The target presents a mixed surface. One exposed strand offers its backbone for pairing, flanked by greasy side chains that water covers poorly. Close by lie polar backbone groups that need hydrogen-bonding partners, and acidic and basic side chains near enough together that a charge drawn to one may be pushed away by the other. How can one small protein satisfy all of these at once?

The target is a CN hydrolase domain-containing protein from Bacteria, and the binder is a 91-residue minibinder. Everything below, the structures as well as the verdicts on each variant, is computed; none of it has been measured.

Target sequence: MPLNTIWLFWPVCSKCTPSTRPGAGFVDPKLWENRKNDPTSLRIEFDGMKGRQWLMKWLPARAYDNAVYAVFSNPIGMDDDQLKNGCSMIIDPFGDILAECRNLGDDVVSSVLVPDKLTKAGGYRYIRARRPELYRDILCKEHIPNQKISWL

Starting binder sequence: VYAYFRANGDDDDDDDDFLAELRDLASKVTVDVDDDDAIVVVVFSARNRKNMKRLLRKHIRETFNLDDDDDDDDDDDDDVPASGVLAFKAR

Here is the predicted structure of the unmutated complex.
């Protein structure tokens, strides 16, 4: 298995404090504290737009577009002021979920990744058709990263 | 064996011993795949670092039909959450 055919992705979290940060939203920490009595509310929150549903908008597409296996690793539970939603998963080059941690607690999953899928996925042709020289003028422009945005 | 673990917490002084244990477990794994380049990937979500080690040992032994060991159940529900990836080539 070539080293660049498995991509690692790191977690998205919801904050327990007020936040305007894109991609994350406020989550009441009582949802986690009350999980034994009300697991349904916690499931709805974890599967919603602050968590799994947001991941499903882009994570499988990354695997599909690049013909790679995608491995997403995410803790579950309270981490300081952040509630982590778990759902660690393995996605194949077709964008299909091979295995996913679905428990509202500890979970472990595994899969056997075979190289044969890499060349059969549609993204294999997309990579071969890429012309990075067409983007050089844009991608090589100087910019100031990490500049504070003050328009609010 | 490739291992990546993520936890918000102190470094664990026995991480080298645990990695050696994982290498030993991985060396015993066989899979029914007709491809020498196949890789086993294990991924997890855990509520704490102690549960992480127990869950990994249990999952690998049960999923790949390895020798049973006594379960060291040390459950600290409010410890630091952890996650990670273990990847290795099976026999």
């Amino acid at each position: 298995m070539p080293l660049n055919t498995i991509w690692l992705f790191w977690p998205v979290c919801s904050k327990c404090t007020p936040s305007t940060r894109p991609g994350a939203g406020f989550v009441d920490p009582k949802l986690w504290e009350n999980r034994k009595n009300d697991p349904t509310s916690l499931r709805i929150e974890f599967d919603g737009m602050k968590g799994r549903q947001w991941l499903m908008k882009w994570l499988p597409a990354r695997a599909y577009d690049n013909a790679v296996y995608a491995v997403f690793s995410n803790p579950i539970g309270m981490d300081d002021d952040q509630l982590k939603n778990g759902c660690s998963m393995i996605i194949d080059p077709f964008g299909d979920i091979l295995a996913e941690c679905r428990n509202l607690g500890d979970d472990v999953v595994s899969s056997v990744l075979v190289p044969d899928k890499l060349t059969k996925a549609g993204g294999y042709r997309y990579i071969r058709a890429r012309r990075p020289e067409l983007y050089r003028d844009i991608l090589c422009k100087e910019h100031i990263p990490n500049q504070k945005i003050s328009w609010l | 064996v490739y291992a990546y673990f993520r936890a918000n917490g102190d470094d664990d002084d026995d991480d080298d011993d645990f990695l050696a244990e994982l290498r030993d477990l991985a060396s015993k794994v066989t899979v029914d795949v007709d491809d020498d380049d196949a890789i086993v990937v294990v991924v997890f979500s855990a509520r704490n670092r102690k549960n992480m080690k127990r869950l990994l040992r249990k999952h690998i032994r049960e999923t790949f039909n390895l020798d049973d060991d006594d379960d060291d159940d040390d459950d600290d529900d409010d410890d630091v959450p952890a996650s990670g990836v273990l990847a290795f080539k099976a026999r």

In the starting model, the binder's I39, V41, V43 and S45 pair backbone to backbone with the target's L113, S111, V109 and D107. A helix containing the binder's N51, L55 and H59 lies over the target's D106 to S110, and a second strand, S83 to V85, reaches the target's S73. This is the first working design.

Consider R47->L. The binder's R47 sits in a loop, packs on the target's W32, and forms a salt bridge with the target's D106 while lying close to the like-charged R35. What happens when the charge is removed?

Result: the change is predicted to be neutral, and the working design stays. L47 still packs on the target's W32 and D106, adds I76 and G105, and keeps its backbone H-bond to D106. Probably the lost attraction to D106 is offset by the new greasy contact and the end of the repulsion from R35.

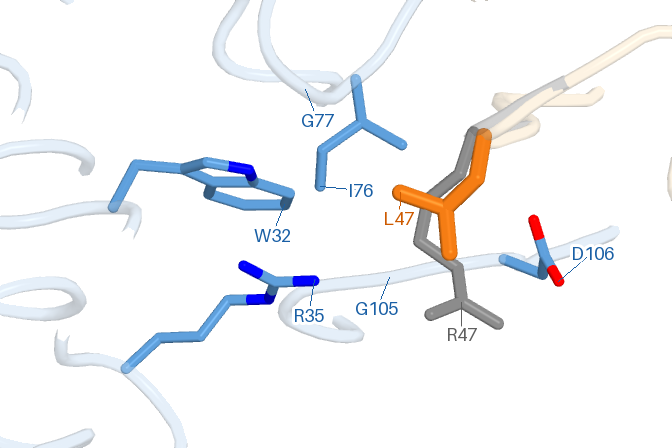
Close-up of R47->L with the target's W32, R35, I76, G105 and D106; the old side chain is gray, the new one orange and the target blue. In every panel, a dashed line is a polar contact in that particular model; the text follows the consensus of the predictions, so the two can differ.

Next, S45->A/A46->M/L56->E. On the binder's pairing strand, S45 hydrogen-bonds through its side chain to the target's N74 and S88 and packs on I76. A46 and the helix residue L56 make only slight contact, L56 with the target's V108. Does this trio help?

Result: the variant is expected to be a much weaker binder, so the working design is unchanged. A45 keeps its backbone pairing with the target's D107 but loses the side chain's H-bonds, M46 packs on D106, and E56 has no steady contact. The lost H-bonds may matter, but the three changes cannot be separated here.

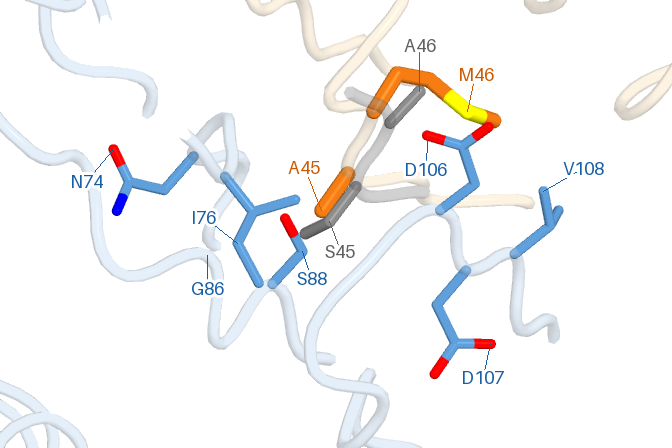
Close-up of S45->A and A46->M beside the target's N74, I76, S88 and D106.

Now R6->T/V43->F/F64->L. The binder's V43, in the middle of the pairing strand, packs on the target's V71, S73, S88, M89 and I90. R6 packs on P11 from a loop, and the helix residue F64 only grazes S110. Is a larger, aromatic residue at 43 welcome?

Result: the modelled interaction gets weaker, and the working design is kept. F43 reaches the target's A99, E100 and C101 but leaves V71 and S73, while T6 shifts to W10. Perhaps the ring is too bulky for the space valine fills, though the other two changes may share the blame.

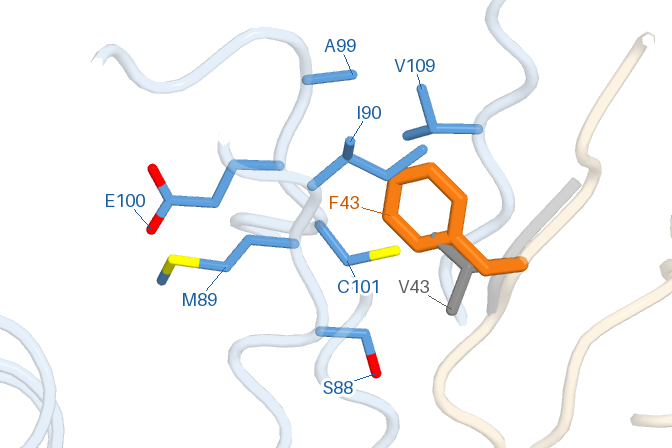
Close-up of V43->F with the target's S88, M89, I90, A99, E100 and C101.

What of A38->L/L56->Y/V85->A? The binder's A38 lies in a loop, lightly touching the target's V112 to P115. L56 still barely meets V108, and V85, on the second strand, packs on L8 and V71. One site gains greasy bulk while another loses it.

Result: this variant is predicted to be strongly deleterious and is dropped. L38 does pack on the target's V112 and V114, but A85 barely touches L8 and V71, and Y56 has no steady contact. Shrinking V85 plausibly costs greasy contact, though the trio does not isolate it.

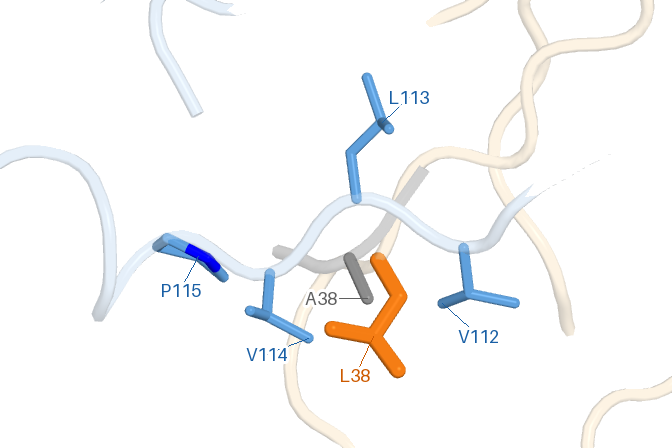
Close-up of A38->L near the target's V112, L113, V114 and P115.

S45->I now tests the binder's position 45 alone. The serine's side chain hydrogen-bonds to the target's N74 and S88; isoleucine is larger and greasy. Which does this spot prefer?

Result: the change is predicted to be deleterious, and S45 remains. I45 packs on more of the target, including P75, G86 and C101, and keeps the backbone pairing with D107, yet its side chain cannot hydrogen-bond. The likely reason is that extra greasy contact does not repay the lost polar partners.

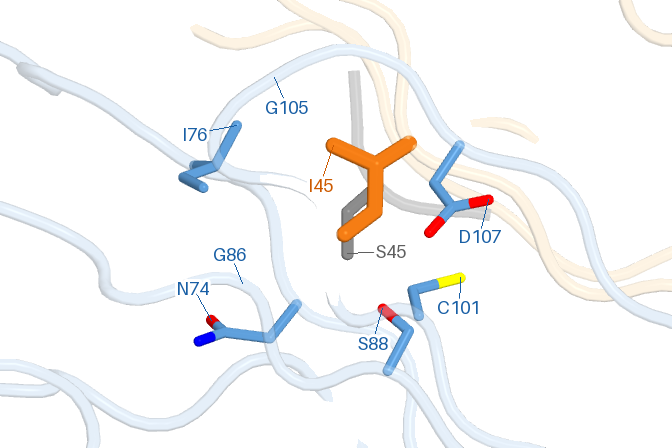
Close-up of S45->I with the target's N74, I76, G86, S88 and C101.

V43->E puts a charged residue where the binder's V43 packs on the target's V71, S73, S88, M89 and I90. Can this greasy neighbourhood accept an acid?

Result: predicted neutral; the working design does not move. E43 gives up V71 and S73 but still packs on S88, M89 and I90, and its side chain hydrogen-bonds to the backbone of M89 and I90. Those new bonds may compensate for the lost greasy contact.

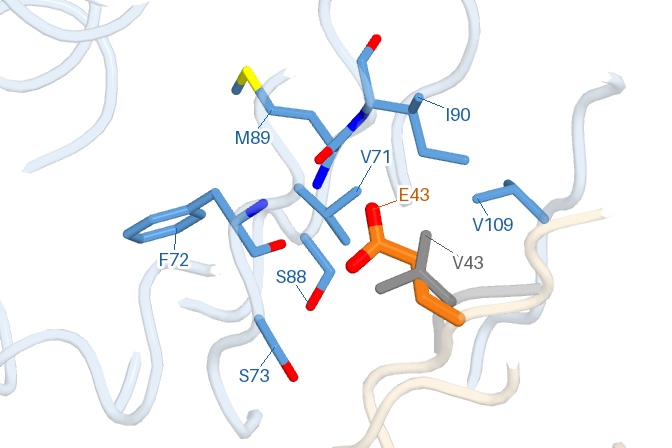
Close-up of V43->E among the target's V71, S73, S88, M89 and I90.

Y2->F removes only a hydroxyl. The binder's Y2, on its first strand, packs on the target's L8 and makes no H-bond to the target. Does the hydroxyl matter?

Result: the modelled interaction is essentially unchanged, and Y2 stays. F2 packs on the target's L8 as before, consistent with the ring doing the work in either case.

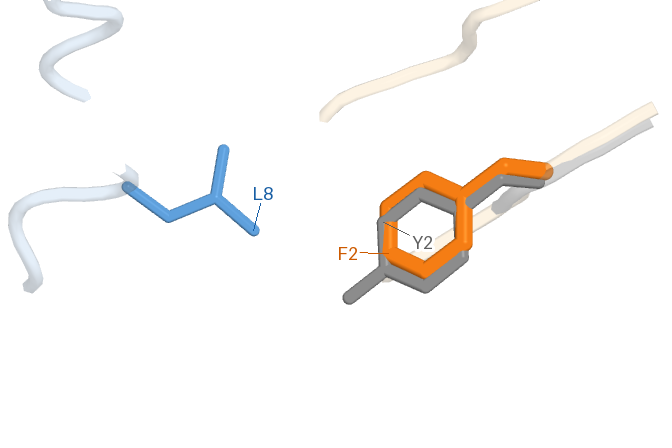
Close-up of Y2->F against the target's L8.

R47->E returns to the binder's loop position 47 and reverses its charge. Arginine there has a salt bridge with the target's D106 and an uncomfortable neighbour in R35. Glutamate would swap those roles. Is the exchange favourable?

Result: the change is predicted to be beneficial, and E47 is carried forward into a new working design. E47 forms a salt bridge with the target's R35, still packs on W32 and keeps its backbone H-bond to D106, although it now lies near that like charge. The binder's A46 and N48 also gain backbone H-bonds, to I76 and D106 respectively. The attraction to R35 probably outweighs the repulsion from D106.

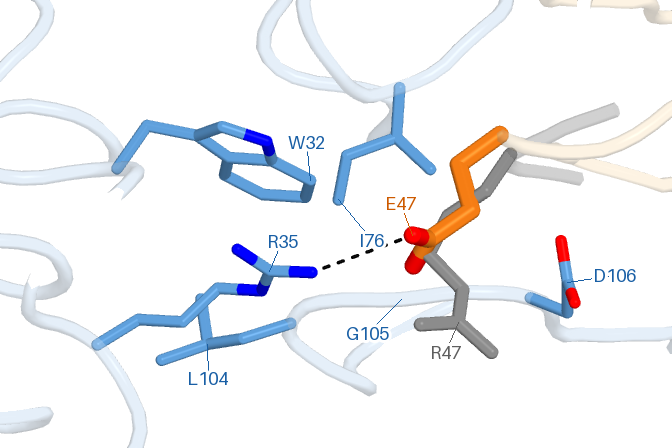
Close-up of R47->E with the target's W32, R35, I76 and D106.

With E47 in place, try V40->G. The binder's V40 is on the pairing strand but barely touches the target's S111 and V112. Can such a residue be trimmed freely?

Result: no; the variant is expected to be a weaker binder, and V40 is retained. G40 makes the same slight contacts, but the binder's N8 loses its contacts with the target's D79, and D37 loses its packing on M1. Glycine is flexible and tends to disfavour strands, so the cost may lie in the binder's own shape.

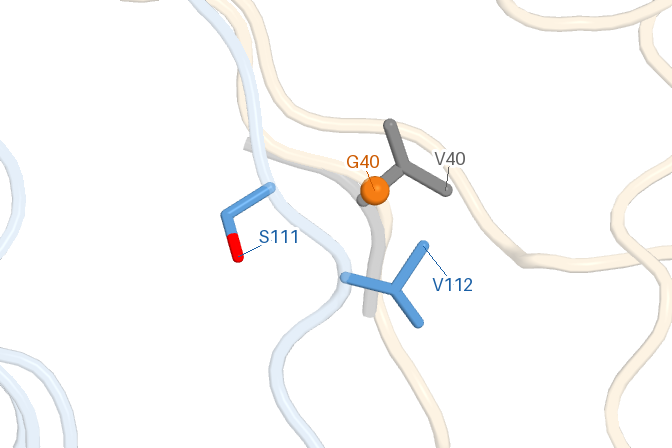
Close-up of V40->G near the target's S111 and V112.

D35->F/V41->H/L56->W comes next. The binder's D35 packs on the target's P115 from a loop, V41 packs on V71, I90 and L113 from the pairing strand, and L56 now packs on V108 from the helix. All three sites receive a ring. Do rings suit them?

Result: the variant is predicted to be strongly deleterious, leaving the working design as it was. F35 moves to the target's V114, H41 keeps its backbone pairing with S111 but packs only on L113, and W56 has no steady contact. A more polar side chain at 41 fits this greasy pocket poorly, one plausible cause among three.

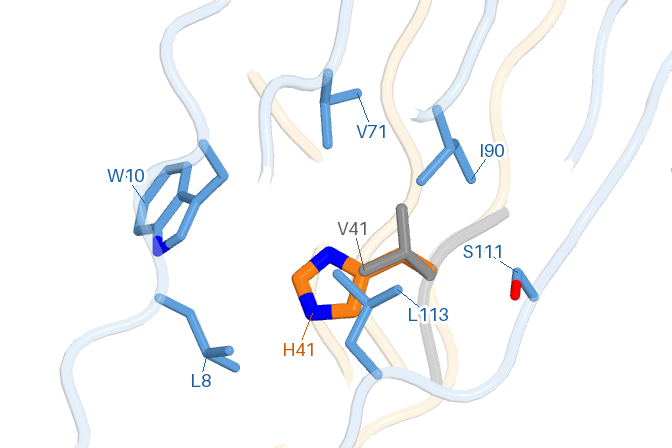
Close-up of V41->H with the target's V71, I90, S111 and L113.

Now V43->M/A46->S/S83->V. The binder's V43 packs as before, A46 pairs through its backbone with the target's I76, and S83, on the second strand, hydrogen-bonds to S73 and packs on S73, N74 and P75. Is any of this exchangeable?

Result: the modelled interaction gets weaker, and the variant is set aside. M43 loses the target's V71, S46 trades the backbone pairing with I76 for an H-bond to D106, and V83 keeps N74 and P75 but cannot hydrogen-bond to S73 through its side chain. That lost bond may contribute; the combination does not say how much.

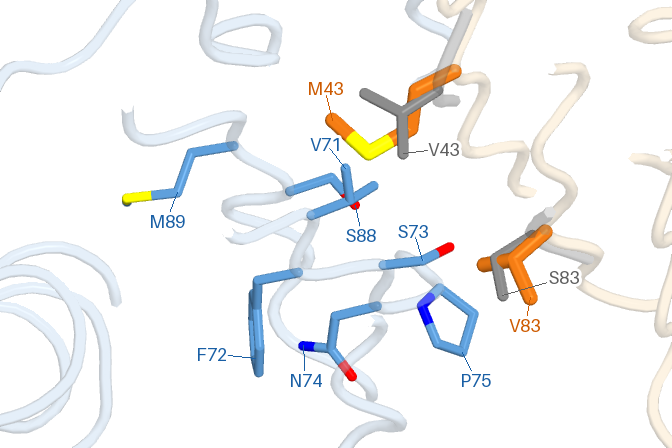
Close-up of V43->M and S83->V around the target's V71, S73, N74, S88 and M89.

G84->L examines one small residue. The binder's G84 makes a backbone H-bond to the target's S73 from the second strand. Is there room for a side chain?

Result: the change is predicted to be strongly deleterious, and G84 stays. L84 barely touches the target's W10 and S73, and the backbone H-bond disappears. Because this change stands alone, the simplest inference is that added bulk keeps the backbone from its partner.

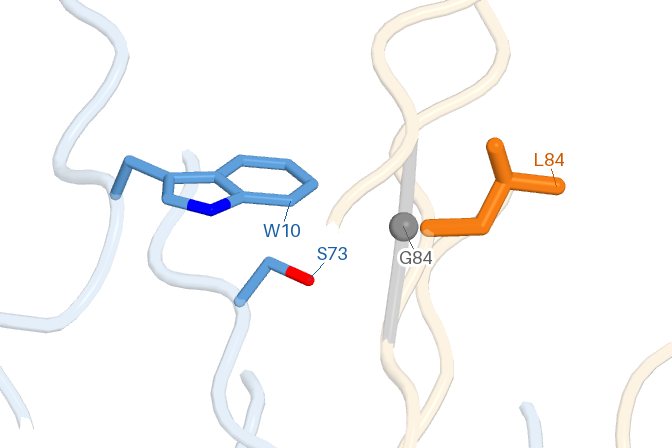
Close-up of G84->L beside the target's W10 and S73.

N51->K offers the target's acidic D106 a positive charge. The binder's N51, on the helix, currently hydrogen-bonds to that residue. Would lysine hold it better?

Result: the variant is predicted to be neutral, so N51 remains. K51 barely touches the target's D106, and the H-bond is lost. Opposite charge may make up for some of that loss, but the contacts do not settle it.

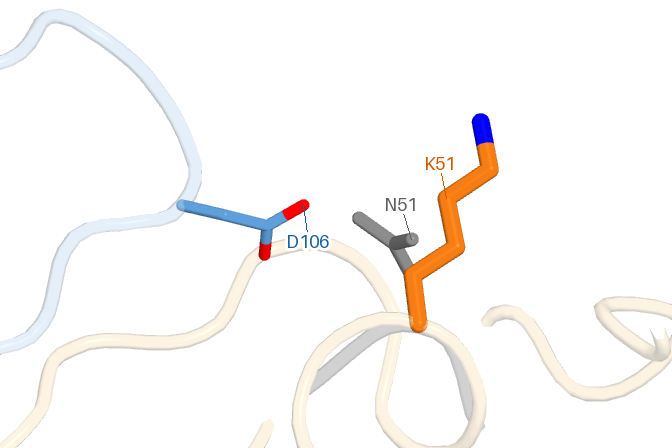
Close-up of N51->K near the target's D106.

R6->Y/S45->D/P81->N changes three separate sites. The binder's R6 now hydrogen-bonds through its side chain to the backbone of the target's P11, S45 hydrogen-bonds to N74 and S88, and the loop residue P81 packs on P75 and D79. What does more polarity at 45 and 81 bring?

Result: the variant is expected to be a weaker binder, and the working design holds. Y6 packs on the target's W10 and P75, D45 bonds to C87 and S88 but not N74, and N81 gains H-bonds to the backbone of I76 and M78. Meanwhile the binder's F44, A46 and N48 lose backbone H-bonds. Those losses fit the outcome, but no single change can be blamed.

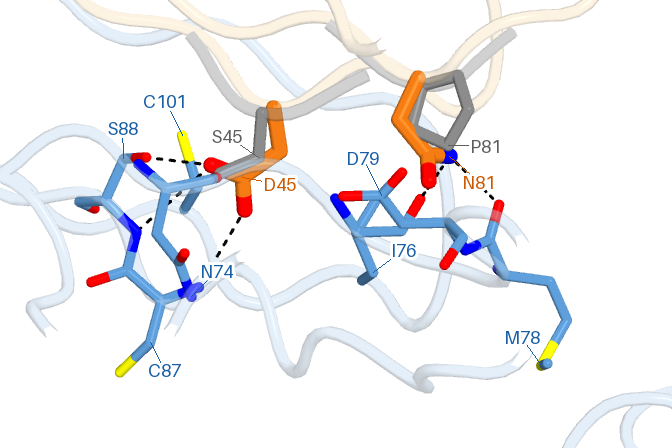
Close-up of S45->D and P81->N with the target's N74, I76, M78, C87 and S88.

R6->Q/D36->P/F44->W follows. The binder's R6 hydrogen-bonds to the backbone of the target's P11, D36 sits in a loop without steady contact, and F44, on the pairing strand, packs on V108 and makes a backbone H-bond to S88. Does this set improve matters?

Result: it is predicted to be beneficial, and all three changes are carried forward. W44 keeps both of F44's contacts, Q6 and P36 have no steady contact, and the binder's A82 now packs on the target's P75, while N8 loses D79. The contacts do not explain the gain, and no one change can claim it.

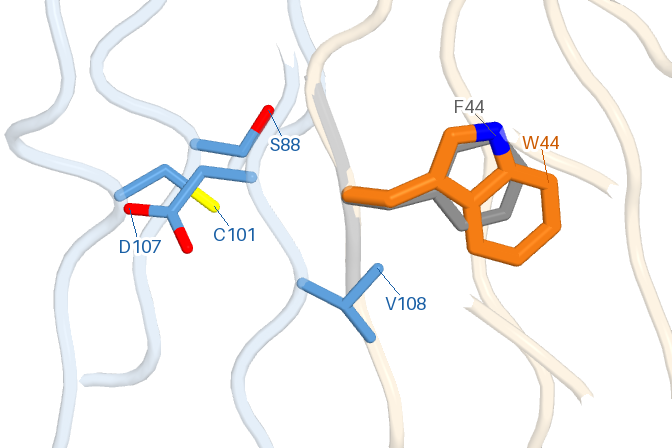
Close-up of F44->W with the target's S88 and V108.

The last working design is therefore the best overall: the start plus R6->Q, D36->P, F44->W and R47->E. It is predicted to be a far stronger binder than the start, with a confidently modelled interface.

Final binder sequence: VYAYFQANGDDDDDDDDFLAELRDLASKVTVDVDDPDAIVVVVWSAENRKNMKRLLRKHIRETFNLDDDDDDDDDDDDDVPASGVLAFKAR

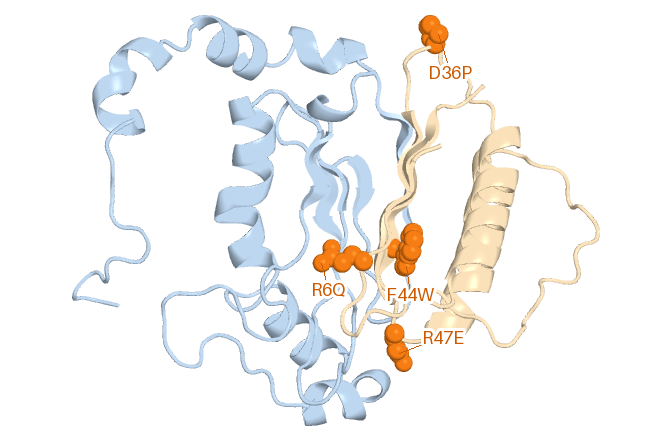
The whole final complex, with the target pale blue, the binder pale orange and the side chains that differ from the start as orange spheres.

What does this target want from a binder? The predictions favor a strand whose backbone pairs with the target's D107 to L113, carried by the binder's I39, V41, V43 and S45. Position 41 appears to want a compact greasy side chain, though histidine was tried only in company. At 43, valine serves well and glutamate is tolerated, while phenylalanine and methionine appear only in weaker combinations. Position 45 favors serine, small and able to hydrogen-bond; isoleucine alone is unfavorable, and alanine and aspartate did poorly alongside other changes.

At 47, an acid facing the target's R35 is favored over arginine or leucine. Position 84 should stay glycine, and 40 should keep valine even though it barely touches the target. Keeping S83 and V85 is prudent, but their replacements were never tested alone. Positions 2 and 51 are more forgiving, at least toward phenylalanine and lysine. Tryptophan at 44 is reasonable, its own share of the gain unknown. Above all, avoid trading a polar partner for greasy bulk, or crowding the backbone where it must meet the target.